Nanobody design against an archaeal pyridoxamine 5'-phosphate oxidase domain protein

The target is the pyridoxamine 5'-phosphate oxidase N-terminal domain-containing protein from Candidatus Bathyarchaeota archaeon.

Target sequence: MVSLREVINKFGTLSHVVLATVEGTKPRLRPMTLVRHGASFFFATGSEANKVKQLESNPQVEIILQWKEEPNNGYIRLDGKAVRETNKETVADLYERFEYLSKLWKGPDDPTLVVYRVEARNYDYMKPGEWASIKIG

Starting nanobody, numbered sequentially along the chain: DVQLQASGGGSVQAGGSLRLSCVASQNLSSLRFMGWYRQVPGSQRERVALIYKDEPIYAGSVEGRFTISRDNAKNSIYLQMNNLKPEDSAVYYCRARRSGVYWGQGTQVTVSS

Modelled complex:
Amino acid sequence: MVSLREVINKFGTLSHVVLATVEGTKPRLRPMTLVRHGASFFFATGSEANKVKQLESNPQVEIILQWKEEPNNGYIRLDGKAVRETNKETVADLYERFEYLSKLWKGPDDPTLVVYRVEARNYDYMKPGEWASIKIG
Amino acid sequence: DVQLQASGGGSVQAGGSLRLSCVASQNLSSLRFMGWYRQVPGSQRERVALIYKDEPIYAGSVEGRFTISRDNAKNSIYLQMNNLKPEDSAVYYCRARRSGVYWGQGTQVTVSS
């Protein structure tokens, strides 16, 4: 039986994922860096990005992590909501912990830095070699 | 209200080693982050190595060469710097964060070629 902990561990502390958002009735996708801090996943983006406007209108998201493995790639889809993280200490912790943020923003108080917390509803895990995913959560 | 005392800087030739120490006036378990930043004149302070809870975090430029450690009984953290390079020359600052940010006085590290 695949546990929630095993699924979360596949993401690790930092992973490269694809984030789906909704714009009206249209899906929108882009690559994102997803980080784990404490019990939560987060991502950062610029305040002027289209995804910010999309998330303000509709916070529903799906995130996919894929990795190469024989006989075929595995993947996990995370279904949930992305909500703006407004706790300044959490944003400062993320900024200090994850170096890539300092390459993109001048500080945790940079007004163009927007951080989202992902509130996962459930996960779909496609194990390599399987034809149907397993829902977890 | 957190005081930090850094020591251990000095001059060394490239390839050499130094060990920095930082003693905190309060229990380290009350701090979320503690570690080292460095600054070259005219630049911003940059992260070198931090401890977040029990997880060490390193800048890419020092990975594999520097090791951060903690001794909670002595309220101290240490930075072992091996295989030093001239580009590691800087003033090194001990930093701690709880609700606010606390800096120690700098200690100069000079690496000659």

None of these binders has been made or assayed; all structures and binding effects are predictions.

1. In comparison to the starting baseline, the binder carrying p.Arg32Ser + p.Phe33Met + p.Arg97Asn shows a large predicted loss of affinity. In the baseline, binder Arg32 in CDR1 forms salt bridges with target Glu89 and Asp93, and binder Arg97 in CDR3 with target Asp93 and Glu96. Binder Phe33 lies against target Asp93, Glu96 and Arg97. The variant has no reliable docked structure, plausibly because its neutral replacements cannot balance this acidic helical surface.

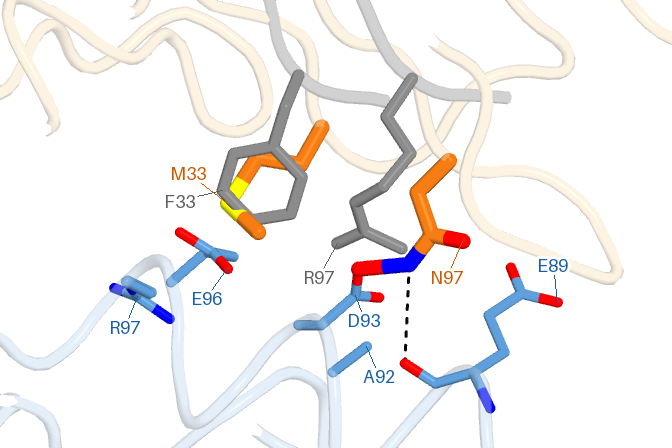
Binder p.Arg97Asn and p.Phe33Met (old side chains gray, new orange) are shown with target Glu89, Ala92, Asp93, Glu96 and Arg97 (blue). These views use one predicted model apiece and draw its polar contacts as dashes; the discussion ignores those that don't recur across predictions.

2. Introducing p.Arg32Gly + p.Leu50Trp + p.Ser99Glu sharply decreases predicted affinity. Binder Leu50 in CDR2 rests on target Glu96, while binder Ser99 in CDR3 only grazes target Glu89. The new contacts are uncertain, but removing a positive charge and adding a negative one near target Glu89 probably works against binding.

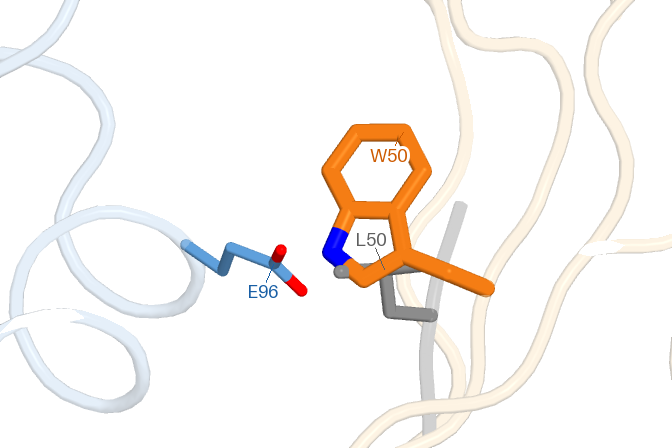
Binder p.Leu50Trp is shown with target Glu96.

3. For p.Phe33Tyr + p.Ile57Trp + p.Arg95Lys, the predicted consequence is that binding worsens greatly. In the baseline, binder Ile57 in CDR2 touches target Arg97, and binder Arg95 in CDR3 forms a salt bridge with target Glu96. The variant cannot be placed with confidence. Lysine keeps the charge but lacks arginine's broad hydrogen-bonding group, which may matter, although the larger aromatic side chains could equally be responsible.

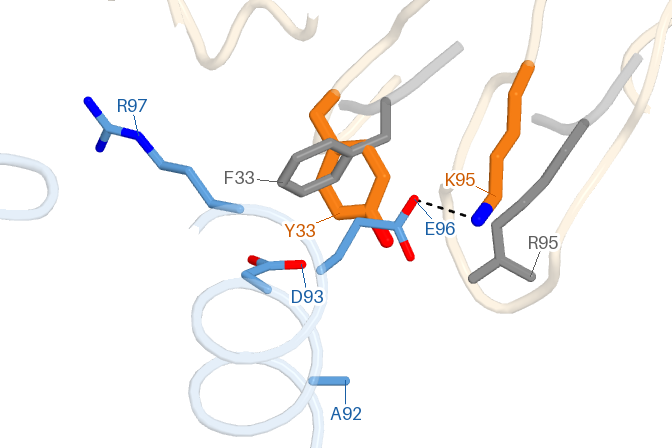
Binder p.Phe33Tyr and p.Arg95Lys appear with target Ala92, Asp93, Glu96 and Arg97.

4. p.Phe33Ile + p.Ile57Asn + p.Gly100Lys: a better binder by prediction. Binder Ile33 keeps the packing against target Asp93, Glu96 and Arg97, and binder Asn57 still touches target Arg97. Binder position 100 in CDR3 makes no lasting contact before or after. These contacts do not explain the gain, though extra positive charge may suit the acidic site. All three mutations enter the baseline.

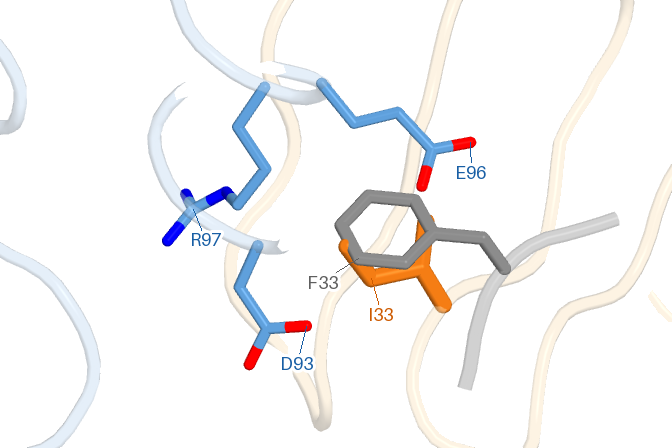
Binder p.Phe33Ile is drawn with target Asp93, Glu96 and Arg97.

5. Compared with this baseline, the binder carrying p.Arg32Gly + p.Ala59Arg + p.Arg97His shows a steep loss of computed affinity. Binder Ala59 in CDR2 only brushes target Glu99, and the variant's binding mode is unresolved. An arginine there apparently cannot make up for those that paired with target Glu89, Asp93 and Glu96.

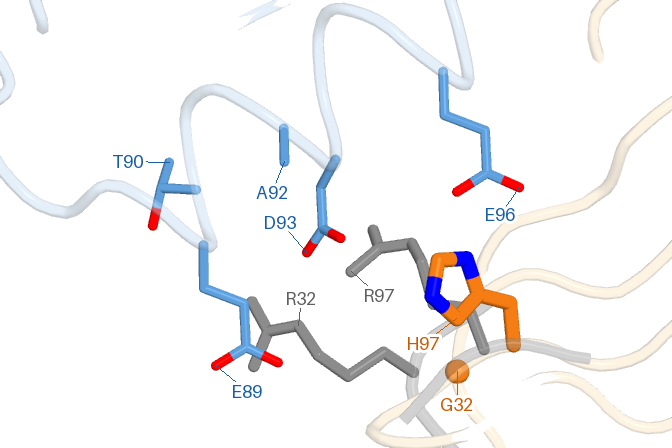
Binder p.Arg97His and p.Arg32Gly appear with target Glu89, Thr90, Ala92, Asp93 and Glu96.

6. Introducing p.Arg32His + p.Tyr52Trp + p.Arg95Asn greatly decreases modelled affinity. Binder Tyr52 in CDR2 sits against target His37 and Arg97, where tryptophan may be too bulky. No dependable complex emerges, and neither asparagine nor a mostly neutral histidine is likely to replace the arginine salt bridges.

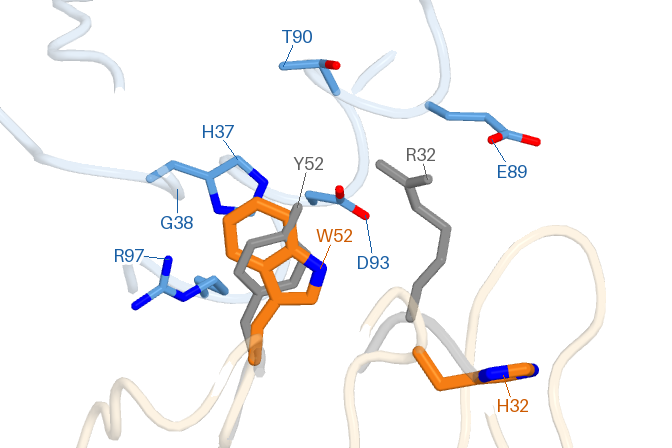
Binder p.Tyr52Trp and p.Arg32His, overlaid on the baseline pose, appear with target His37, Gly38, Glu89, Thr90, Asp93 and Arg97.

7. With p.Arg32Asn + p.Ile33Val + p.Tyr52Phe, predicted binding worsens severely. The changes at binder positions 33 and 52 only trim side chains that lean on target Arg97. Losing the charge facing target Glu89 and Asp93 seems the likelier cause, but there is no trustworthy variant structure to check.

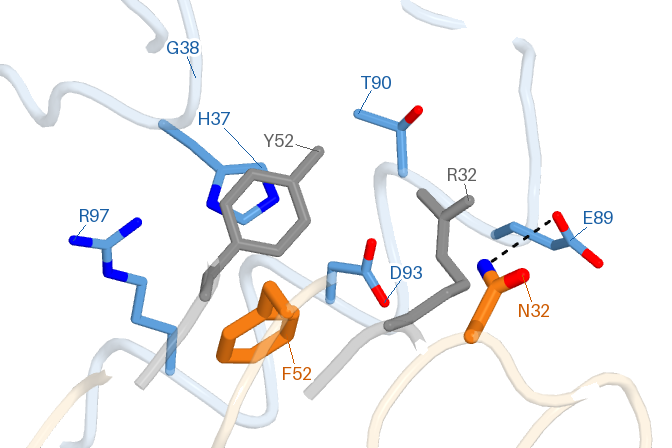
Binder p.Tyr52Phe and p.Arg32Asn are shown with target His37, Gly38, Glu89, Thr90, Asp93 and Arg97.

8. p.Tyr52Thr + p.Asn57Ser + p.Arg97Lys: a much worse binder by prediction. Its placement is uncertain. The shorter side chains at binder positions 52 and 57 may give up packing around target Arg97, and lysine may not span target Asp93 and Glu96 as arginine does.

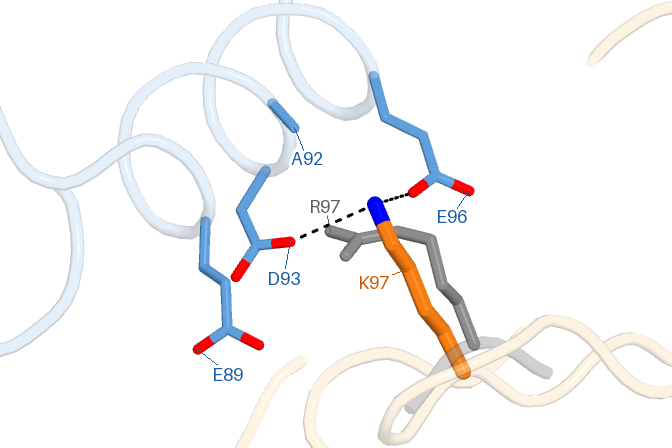
Binder p.Arg97Lys is drawn with target Glu89, Ala92, Asp93 and Glu96.

9. Relative to the baseline, the binder carrying p.Arg32Tyr + p.Arg95His + p.Arg97Thr shows a large loss of predicted affinity. The arginines that pair with target Glu89, Asp93 and Glu96 all disappear together. No convincing complex forms in the model, consistent with a site that depends on complementary charge.

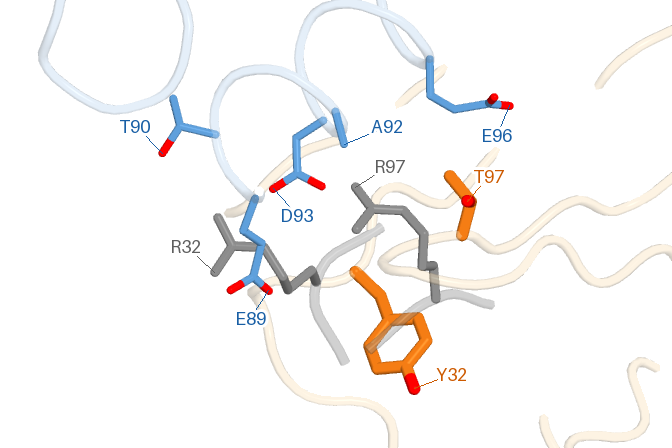
Binder p.Arg97Thr and p.Arg32Tyr appear with target Glu89, Thr90, Ala92, Asp93 and Glu96.

10. Introducing p.Arg32Asn + p.Asn57Ile + p.Arg97Tyr strongly decreases computed affinity. The new contacts cannot be assigned. The starting design docks with isoleucine at position 57, so suspicion falls mainly on losing the salt bridges of binder Arg32 and Arg97.

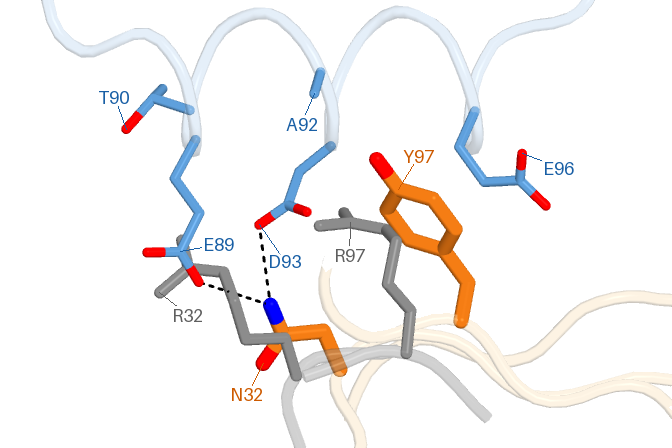
Binder p.Arg97Tyr and p.Arg32Asn are shown with target Glu89, Thr90, Ala92, Asp93 and Glu96.

11. For p.Leu50Phe + p.Glu55Leu + p.Arg95Gly, the expected consequence is far weaker binding. Charge pairing runs both ways in the baseline: binder Glu55 in CDR2 pairs with target Arg97, and binder Arg95 with target Glu96. Leucine and glycine can form neither interaction, which may be why the variant finds no clear position.

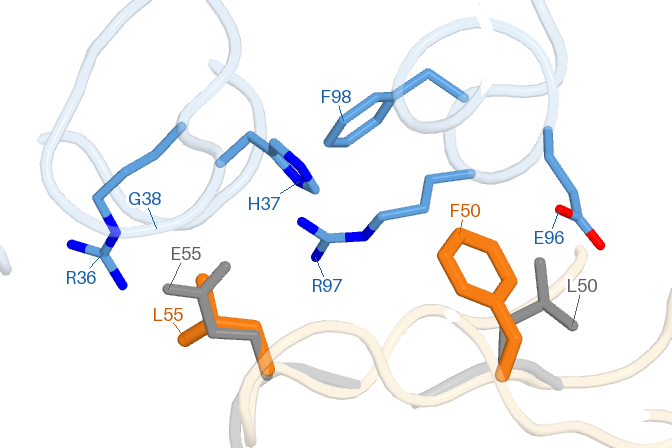
Binder p.Glu55Leu and p.Leu50Phe, overlaid on the baseline pose, appear with target Arg36, His37, Gly38, Glu96, Arg97 and Phe98.

12. p.Ile33Arg + p.Tyr52Leu + p.Arg95Gln: a far worse binder in the model. The binder loses both the ring against target His37 and a charged partner for target Glu96. Its new Arg33 could be repelled by target Arg97 despite the acids nearby, although the geometry is too uncertain to tell.

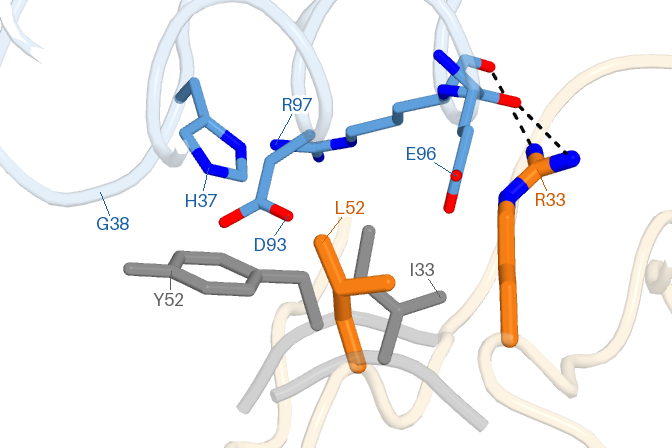
Binder p.Ile33Arg and p.Tyr52Leu are drawn with target His37, Gly38, Asp93, Glu96 and Arg97.

13. Against the baseline, the binder carrying p.Arg32Lys + p.Leu50Phe + p.Tyr52Phe shows a heavy loss of predicted affinity. Charge is conserved, yet no reliable arrangement appears. Lysine may reach target Glu89 and Asp93 poorly, or binder Phe50 may crowd target Glu96. The missing hydroxyl at binder position 52 could also contribute.

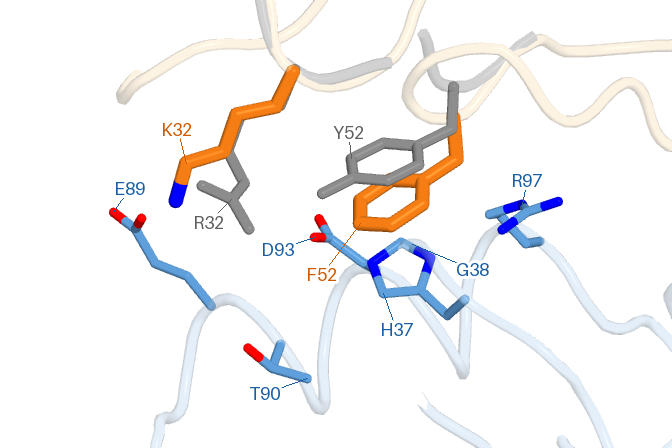
Binder p.Tyr52Phe and p.Arg32Lys, overlaid on the baseline pose, appear with target His37, Gly38, Glu89, Thr90, Asp93 and Arg97.

14. Introducing p.Leu50Val + p.Lys53Gln + p.Pro56Thr greatly increases predicted affinity. Binder Val50 touches target Arg97, whereas leucine touched target Glu96. Binder positions 53 and 56, also in CDR2, make no persistent contact in either version. Elsewhere, binder Arg32 gains packing against target Asp93 as binder Ile33 loses it, binder Glu55 settles against target Arg97, and the backbone of binder Gly60 hydrogen-bonds to target Glu99. A smaller side chain and a loop freed of proline may let the interface seat better, but no single mutation can be credited. All three join the baseline.

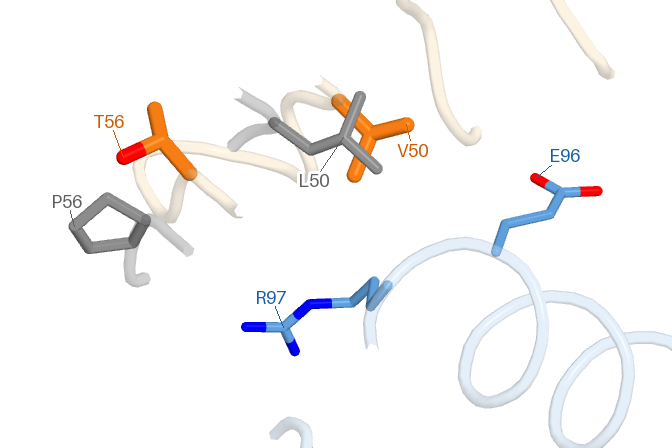
Binder p.Leu50Val and p.Pro56Thr are shown with target Glu96 and Arg97.

15. With p.Leu28Ile + p.Met34Thr + p.Ser99Ala, predicted binding holds about level. Binder positions 28 and 34 in CDR1 have no stable target contact before or after, and binder Ala99 skims target Glu89 as serine did. Binder framework Tyr37 gains a hydrogen bond to target Glu96 without evident net benefit. These mutations are not carried forward.

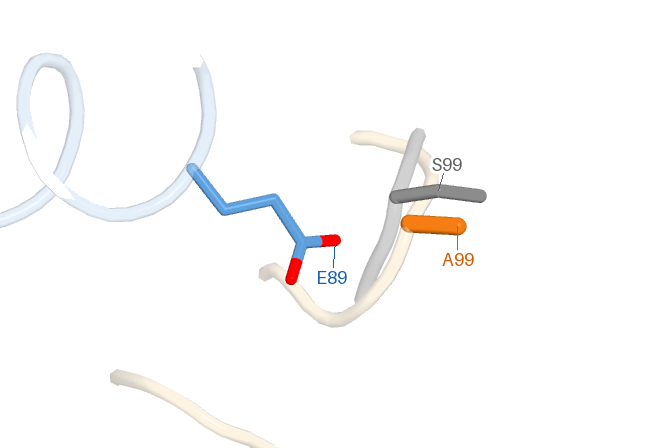
Binder p.Ser99Ala is drawn with target Glu89.

The best design overall comes from step 14 and carries p.Phe33Ile + p.Leu50Val + p.Lys53Gln + p.Pro56Thr + p.Ile57Asn + p.Gly100Lys. It has a confidently modelled interface and is predicted to bind far better than the start.

Final sequence: DVQLQASGGGSVQAGGSLRLSCVASQNLSSLRIMGWYRQVPGSQRERVAVIYQDETNYAGSVEGRFTISRDNAKNSIYLQMNNLKPEDSAVYYCRARRSKVYWGQGTQVTVSS

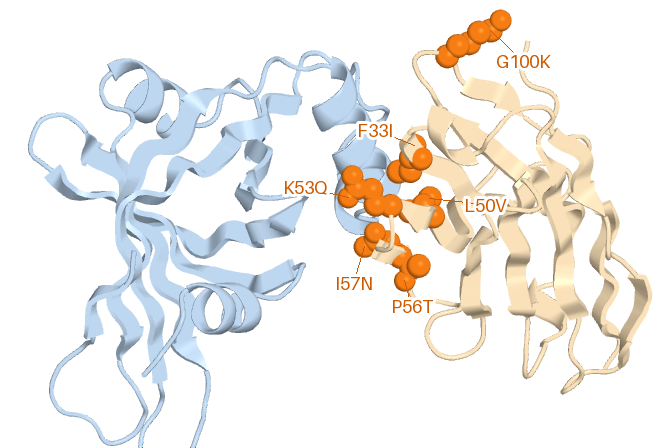
The final complex shows the target in pale blue and the binder in pale orange, with side chains that differ from the start as orange spheres.

For this target, the predictions favor arginine at binder positions 32, 95 and 97, facing target Glu89, Asp93 and Glu96. Every step that replaces any of them fares far worse, even with lysine, although accompanying mutations leave each arginine's share unresolved.

Around target Arg97, the predictions favor a mixture of binder side chains: acidic Glu55, which also pairs with target Arg36; aromatic Tyr52, which also meets target His37; hydrogen-bonding Asn57; and compact, hydrophobic Ile33 and Val50. The binder framework contributes too, with Arg47 hydrogen-bonding to the backbone of target Glu96 and Arg97, and Gly60 to target Glu99.

The predictions argue against removing the binder's paired charges and, more tentatively, against large aromatic residues at its positions 50 and 57. They favor keeping the salt bridges while adjusting the packing and loop residues around them.